# Nanobody variants against a bacterial DUF4440 domain-containing protein

The target was a bacterial DUF4440 domain-containing protein, and the binder was a nanobody (VHH) of 119 residues. The site covered a largely polar helical surface of the target and the strands beside it.

Target sequence: MSPVAYLLPAALLIACLPAQASTPQTNPPQQCQTLTEAESRALFEQWNASLQTGDAAAVAKLYSDDAVLLPTVSKVPRLTPDERIDYFQHFLADRPSGTLDTLHLTPGCNKMTLAGLYTFDFAANGKQVPARYTFTYRWDGQAWLISHHHSSLLPQS

Starting nanobody: QVQLQESGGGLVQAGGSLRLSCAASGFISERDYDGWYRQAPGKEREFVAFITYGGLAIYADSVKGRFTISRDNAKNTVYLQMNSLKPEDTAVYYCARFVKEDGKRYAYWGQGTQVTVSS

Structure prediction before any mutation:
Amino acid sequence: MSPVAYLLPAALLIACLPAQASTPQTNPPQQCQTLTEAESRALFEQWNASLQTGDAAAVAKLYSDDAVLLPTVSKVPRLTPDERIDYFQHFLADRPSGTLDTLHLTPGCNKMTLAGLYTFDFAANGKQVPARYTFTYRWDGQAWLISHHHSSLLPQS
Amino acid sequence: QVQLQESGGGLVQAGGSLRLSCAASGFISERDYDGWYRQAPGKEREFVAFITYGGLAIYADSVKGRFTISRDNAKNTVYLQMNSLKPEDTAVYYCARFVKEDGKRYAYWGQGTQVTVSS
């Protein structure tokens, strides 16, 4: 049986070339992603645009799987994708559209917190509802998703 | 006032591709959204894709991974690239611009373009 050894000397020379060209590297720690004010406003507008879809699942996809939603008009925190879909199925029925009235940013590593006042206009009934918000966005390695959203009515004076 | 004109519809075999265009008159602002809806015979109009002024996109589950929305701000034109088309994608496709004025959101619609996907 003829040995395949004749190819090993030539293959040995080829094998040496790849080893010298690509030294194995450990991956460095992930750099912190940050957002500018303009990018943070764009993320709010993405969330706000999702309300125009009429599709509760499309809104809910902007939230991370473990996100916490503390919604304005429900006593029940929404802690799972299905619970957030359930909330938005009802919320979208009145065709809401939000406007940021104020914006305060607190940056963190792979996080951005947006807080302030916003006002909802509901096309279905003409009502205008001023409220307070906190959105925390988190970078998951591929996208900025909402990890926490608290919304409450303005208190009575 | 915004006027929208769709083009690029037609007949295509399943698995094929089409690119829809929506030429808009009027100004887009950073608070406006552009999108595509579709309506099949006997069905309600449904959301397909939206794009914000800043270029962030939203897709219906049924089209995600197959359709891509984009906008050319210089041409004031919105595109929908539709790949891997299925017979279920057969519908009239409408583009829309949602404009924020005085705290209210107004929708402007094109006349629609027919997309037919044969099996």

Residues are numbered sequentially along each chain, so nanobody positions do not follow an antibody scheme. All structures and effects described here came from computation, and none was measured in an experiment.

In the starting model, the nanobody's CDR2 lay along the target's helical stretch from A42 to T53, joined there by Y33 of CDR1 and the framework residues Y37 and F47. Binder D61 formed a salt bridge with target K61, while K100 of CDR3 reached target G98 and T99 on a strand. Each variant was made from, and compared with, the best design up to that point, called the baseline.

1. F50Y was predicted to be strongly deleterious. In the baseline, this CDR2 phenylalanine rested against target A49, Q52 and T53, whereas the tyrosine variant could not be placed on the target with confidence. The two side chains differ by only a hydroxyl, which may have found neither room nor a hydrogen-bond partner against the helix.

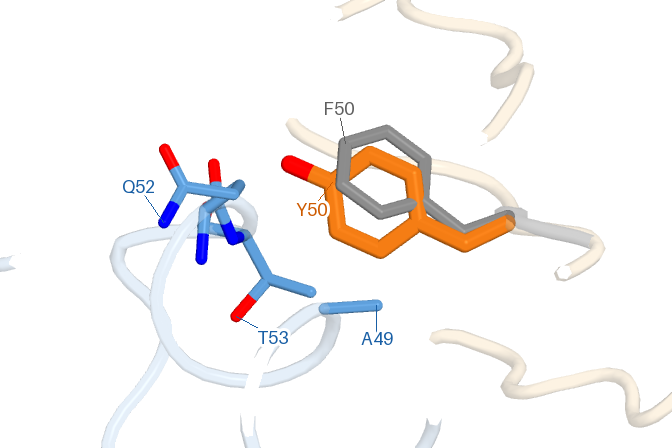
F50Y laid onto the earlier design's pose, with the old side chain in gray, the new one in orange and target A49, Q52 and T53 in blue. Dashes in these pictures mark polar contacts in a single prediction; the text follows the consensus of the predictions, so the two can differ.

2. L56I made the nanobody far less likely to bind, by the model. The CDR2 leucine had covered target A42, L43 and Q46, and no reliable binding mode emerged with isoleucine. Since size and hydrophobicity were conserved, shape was the likely problem: isoleucine branches next to the backbone and presents a different surface to the helix.

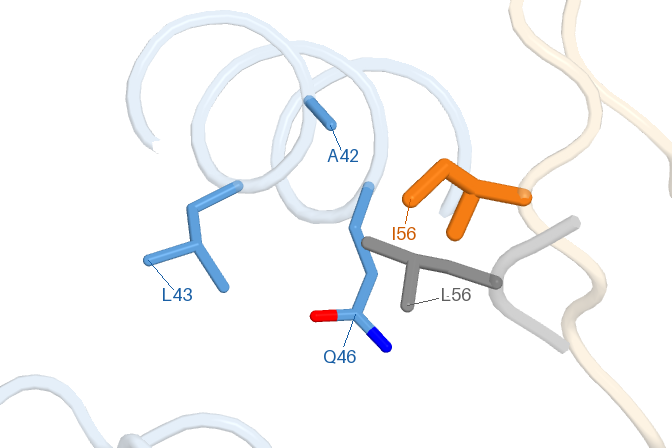
The L56I edit beside target A42, L43 and Q46.

3. With Y33R, predicted affinity decreased sharply. The CDR1 tyrosine had hydrogen-bonded to target E45 and N48 while also lying against A49 and Q52. An arginine could in principle pair with that glutamate, but the modelled complex became uncertain, suggesting that a flexible, charged chain was a poor substitute for the ring.

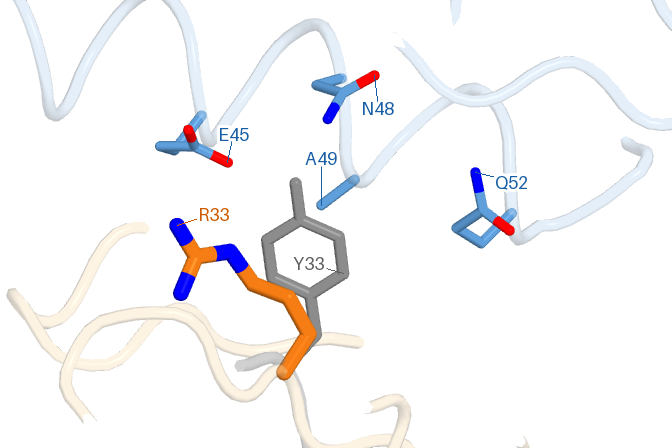
Y33R superimposed on the earlier design's pose, with target E45, N48, A49 and Q52.

4. Y33M was far inferior by the score. Methionine offered a nonpolar surface but had no hydroxyl to reproduce the tyrosine's hydrogen bonds to target E45 and N48, and the variant had no dependable placement. Because a neutral side chain also fared badly, arginine's charge was probably not the whole explanation for the previous result.

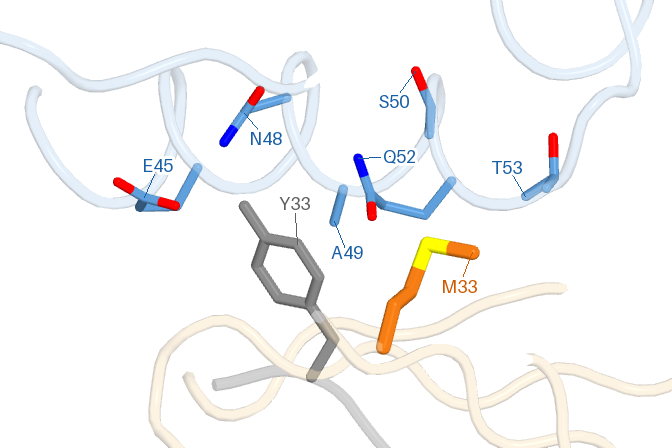
The Y33M edit among target E45, N48, A49, S50, Q52 and T53.

5. With Y59D+G103Y, predicted affinity increased greatly. Binder position 59, in CDR2, had no persistent target contact as either tyrosine or aspartate. In CDR3, G103 had only grazed target D121, whereas Y103 lay against target T99 and T119 and hydrogen-bonded to D101. Elsewhere, binder F50 lost its contact with target A49. Tyrosine plausibly suited these strands, with a ring to cover the threonines and a hydroxyl for the aspartate. The contacts therefore pointed toward G103Y, but neither edit was tested alone, so the credit could not be assigned. Both were carried into the new baseline.

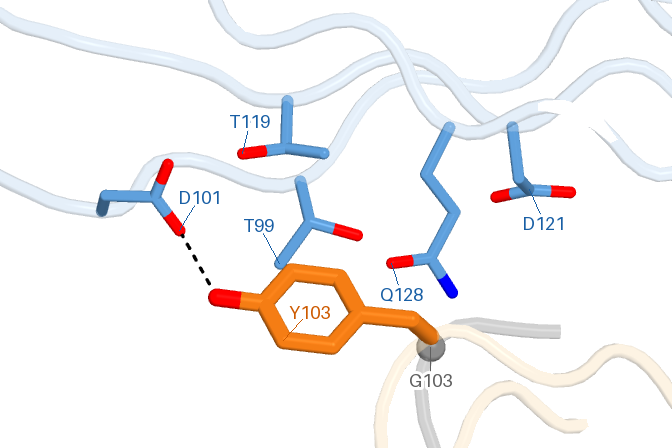
The G103Y edit with target T99, D101, T119, D121 and Q128.

6. L56I, now made on the new baseline, was again predicted to be strongly deleterious. Leucine had still been seated on target A42, L43 and Q46, and its isomer once more left the complex poorly defined. The added CDR3 contacts evidently could not make up for a change at this part of the helix.

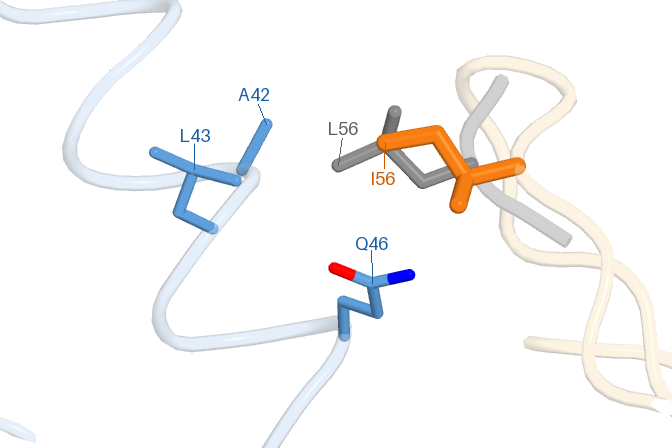
Close-up of L56I and target A42, L43 and Q46.

7. F50W left the nanobody much less likely to bind, by the model. Binder F50 touched target Q52 and T53 in this baseline, and with tryptophan no convincing complex formed. Both larger aromatics had now fared badly, which suggested a space that accommodated a phenyl ring with little to spare.

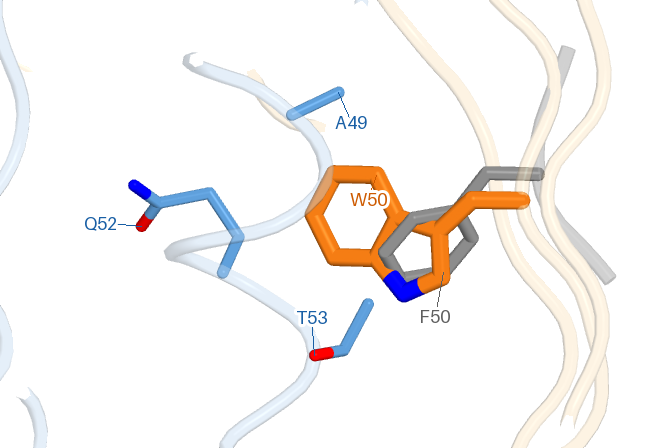
The F50W edit next to target A49, Q52 and T53.

8. Y33M+T52E was markedly inferior by the score. In this baseline, the steady contacts of binder Y33 were with target A49 and Q52, and binder T52 leaned on target Q46. The double variant gave no trustworthy arrangement. A glutamate might have been repelled by nearby target E45, but Y33M had already been very costly in the starting design, so the share due to T52E remained unknown.

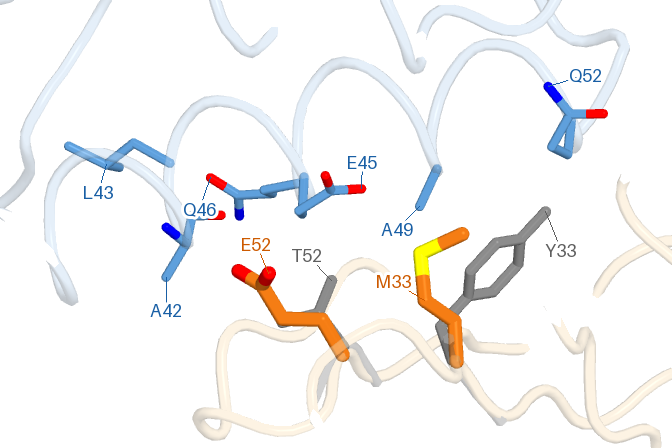
Y33M+T52E laid onto the earlier design's pose, with target A42, L43, E45, Q46, A49 and Q52.

9. Y33T+Y103F brought a large decrease in predicted affinity. The short threonine kept target A49 but no longer reached Q52. Binder F103, lacking the hydroxyl, lost the hydrogen bond to target D101 and lay against D121 and Q128 instead of T99 and T119. CDR2 contacts shifted too: binder F50 exchanged target Q52 for A49 and S50, while binder I58 exchanged those two for target L62. The hydroxyl may have held the ring at position 103 in place, although the costs of the two edits could not be separated.

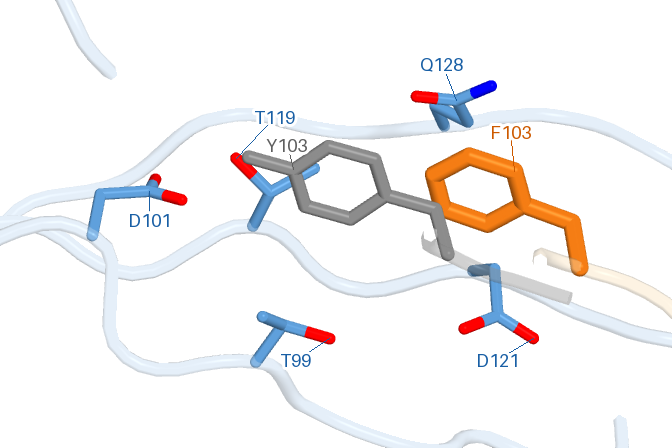
The Y103F edit with target T99, D101, T119, D121 and Q128.

10. L56T was predicted to be highly deleterious. Threonine retained contact with target Q46 but gave up A42 and L43, and the neighbouring binder A57 lost its backbone hydrogen bond to target Q46. The leucine thus seemed both to cover a small hydrophobic patch and to position the adjacent backbone. Threonine shares isoleucine's branching at the beta carbon, so all the results at this position were consistent with a need for leucine's shape.

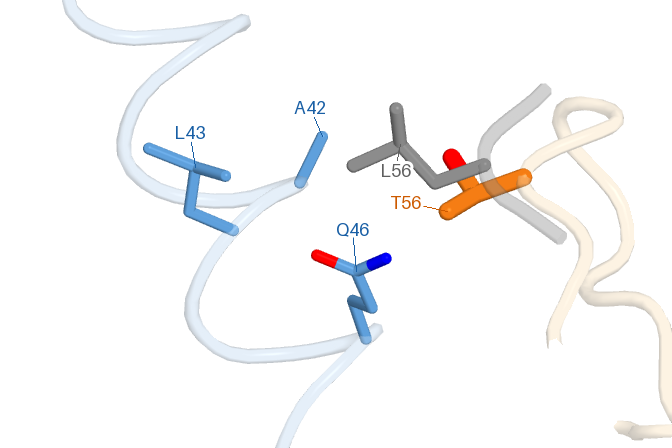
The L56T edit alongside target A42, L43 and Q46.

11. Y33Q made binding less likely, by the model. Glutamine stayed against target A49 but lost Q52, while binder F50 picked up target A49 and binder T52 picked up target E45. Those additions did not offset the edit, perhaps because a slender polar side chain covered the helix less effectively than a broad ring.

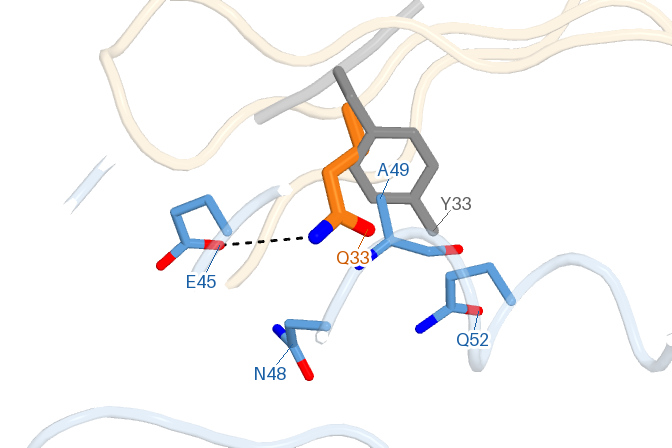
Close-up of Y33Q with target E45, N48, A49 and Q52.

12. T52N decreased predicted affinity steeply. The binder's threonine had sat against target Q46, and with asparagine the nanobody's position became uncertain. That modest contact hardly explained so large an effect. One possibility was that the compact threonine also supported the conformation of CDR2.

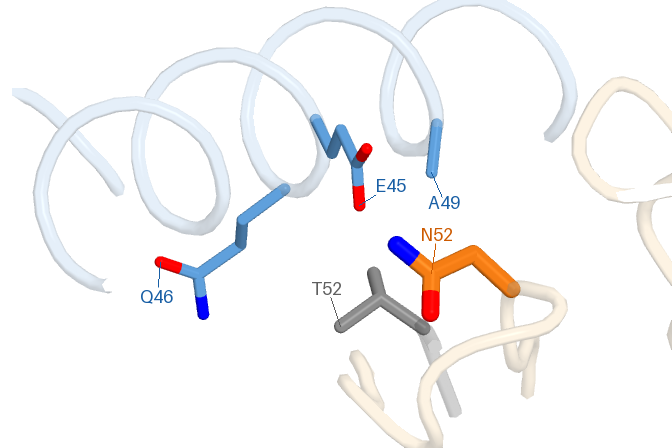
The T52N edit near target E45, Q46 and A49.

13. Y33L was inferior by the score. Leucine touched target A49 and Q52 just as tyrosine had, so the contacts alone did not account for the decline. Together with the other replacements at binder position 33, the result suggested that neither length, polarity nor hydrophobicity was sufficient, and that the flat tyrosine side chain fitted best.

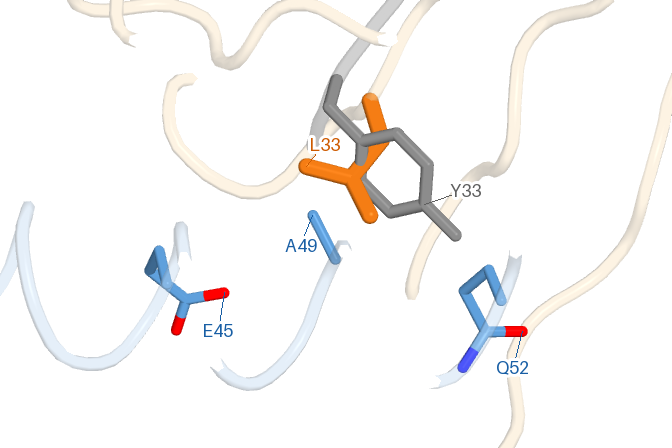
The Y33L edit beside target E45, A49 and Q52.

14. R105Q was predicted to be beneficial. The CDR3 arginine had made only glancing contact with target Q52 and S97. Glutamine hydrogen-bonded to target N48 and S97 and settled against Q52, while binder F50 regained target A49. A shorter side chain with an amide, able both to donate and to accept hydrogen bonds, appeared better suited to bridging the polar groups of helix and strand. The edit joined Y59D+G103Y in the baseline.

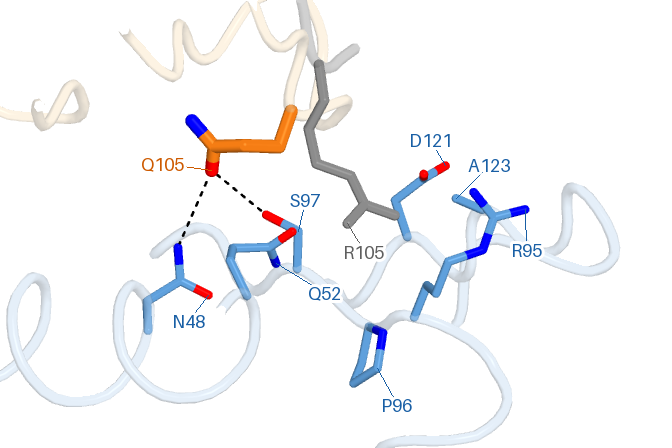
The R105Q edit with target N48, Q52, R95, P96, S97, D121 and A123.

15. I58N made the nanobody more likely to bind, by the model. The CDR2 isoleucine had lain against target Q46, A49 and S50. Asparagine instead formed hydrogen bonds to target S50 and K61 and to the backbone of target A58. Its neighbours adjusted as well: binder F50 gained target Q46 and S50 while losing Q52, and binder D59, introduced earlier, now formed a salt bridge with target K61. The amide probably satisfied polar groups that isoleucine could not, and it may have freed space for the phenyl ring. This variant became the baseline.

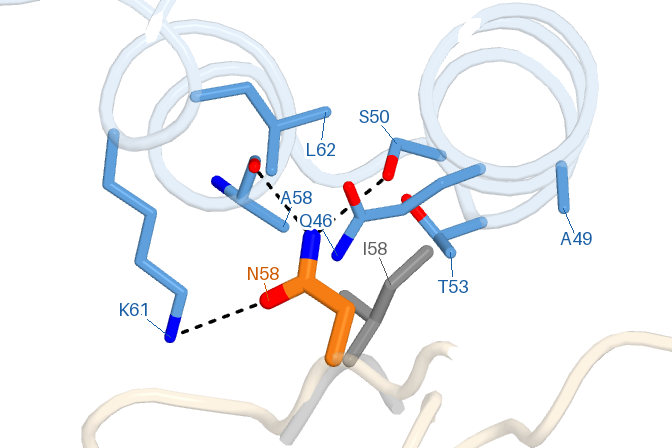
The I58N edit among target Q46, A49, S50, T53, A58, K61 and L62.

16. R31M+F50Q was far inferior by the score. In CDR1, R31 had lain across target E45 and T99 and hydrogen-bonded to the backbone of target L100, while binder F50 covered target Q46, A49, S50 and T53. The variant yielded no well-defined complex. Methionine could not donate the arginine's hydrogen bond, and glutamine lacked the ring's nonpolar face, so either loss, or both, could have been responsible.

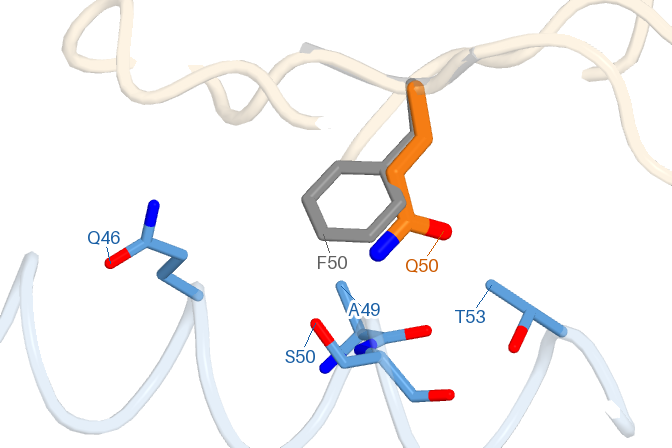
F50Q superimposed on the earlier design's pose, with target Q46, A49, S50 and T53.

17. K100Y was predicted to be severely deleterious. The CDR3 lysine had hydrogen-bonded to target S97 and T99 and to the backbone of G98, and the tyrosine variant could not be reliably positioned. An ammonium group on a flexible chain can serve several closely spaced oxygens at once, which a rigid ring with a single hydroxyl presumably could not.

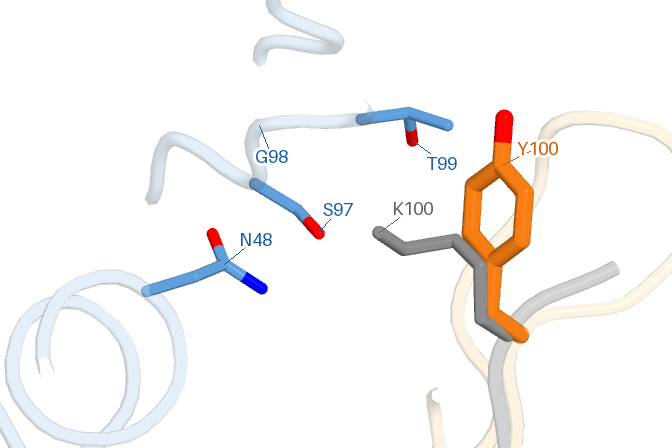
K100Y laid onto the earlier design's pose, with target N48, S97, G98 and T99.

18. With K104N, predicted affinity decreased greatly. This CDR3 lysine had formed a salt bridge with target D121, and its replacement left the binding mode unresolved. Asparagine is both neutral and shorter, so loss of the charge pair was the simplest interpretation.

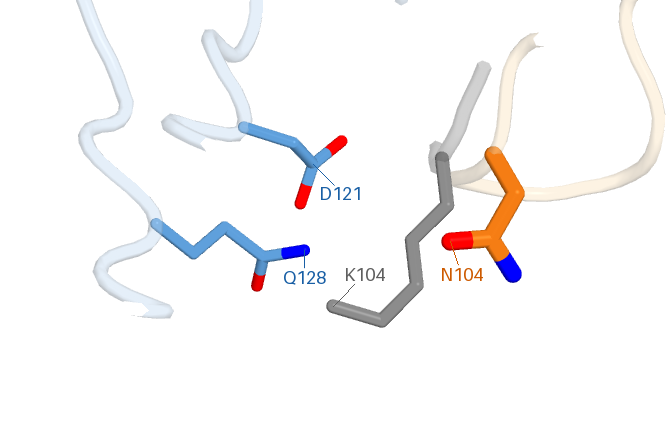
The K104N edit next to target D121 and Q128.

The best design overall was variant 15, which carried I58N+Y59D+G103Y+R105Q. It was far superior to the starting nanobody by the score, and its interface was modelled with confidence.

Final nanobody: QVQLQESGGGLVQAGGSLRLSCAASGFISERDYDGWYRQAPGKEREFVAFITYGGLANDADSVKGRFTISRDNAKNTVYLQMNSLKPEDTAVYYCARFVKEDYKQYAYWGQGTQVTVSS

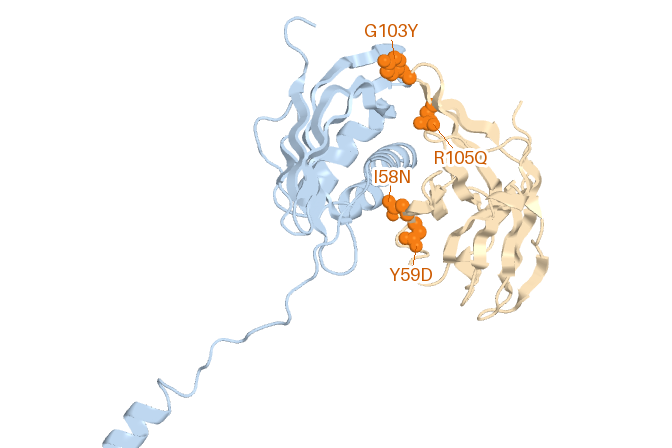
The whole final complex, with the target in pale blue, the binder in pale orange and the side chains that differ from the start as orange spheres.

On the target's helical surface, the predictions favored closely fitted side chains. The binder did best with tyrosine at 33 against target A49 and Q52, phenylalanine at 50 over target Q46, A49, S50 and T53, threonine at 52 beside target Q46, and leucine at 56 on target A42 and L43. Toward target S50 and K61 the preference turned polar, with binder N58 supplying hydrogen bonds and binder D59 and D61 pairing with the lysine.

On the strands, the predictions favored a CDR3 matched to the target's polar groups: lysine at 100 for target S97 to T99, lysine at 104 for target D121, and glutamine at 105 between target N48 and S97. Binder Y103, over target T99, D101 and T119, and binder R31, at the backbone of target L100, also belonged to the favored interface, although neither was varied alone. The changes to avoid, by the model, were replacing the binder's Y33, T52 or either of those CDR3 lysines, enlarging the ring at 50, and placing a beta-branched residue at 56. Even edits that looked conservative, such as F50Y and L56I, carried a large predicted cost.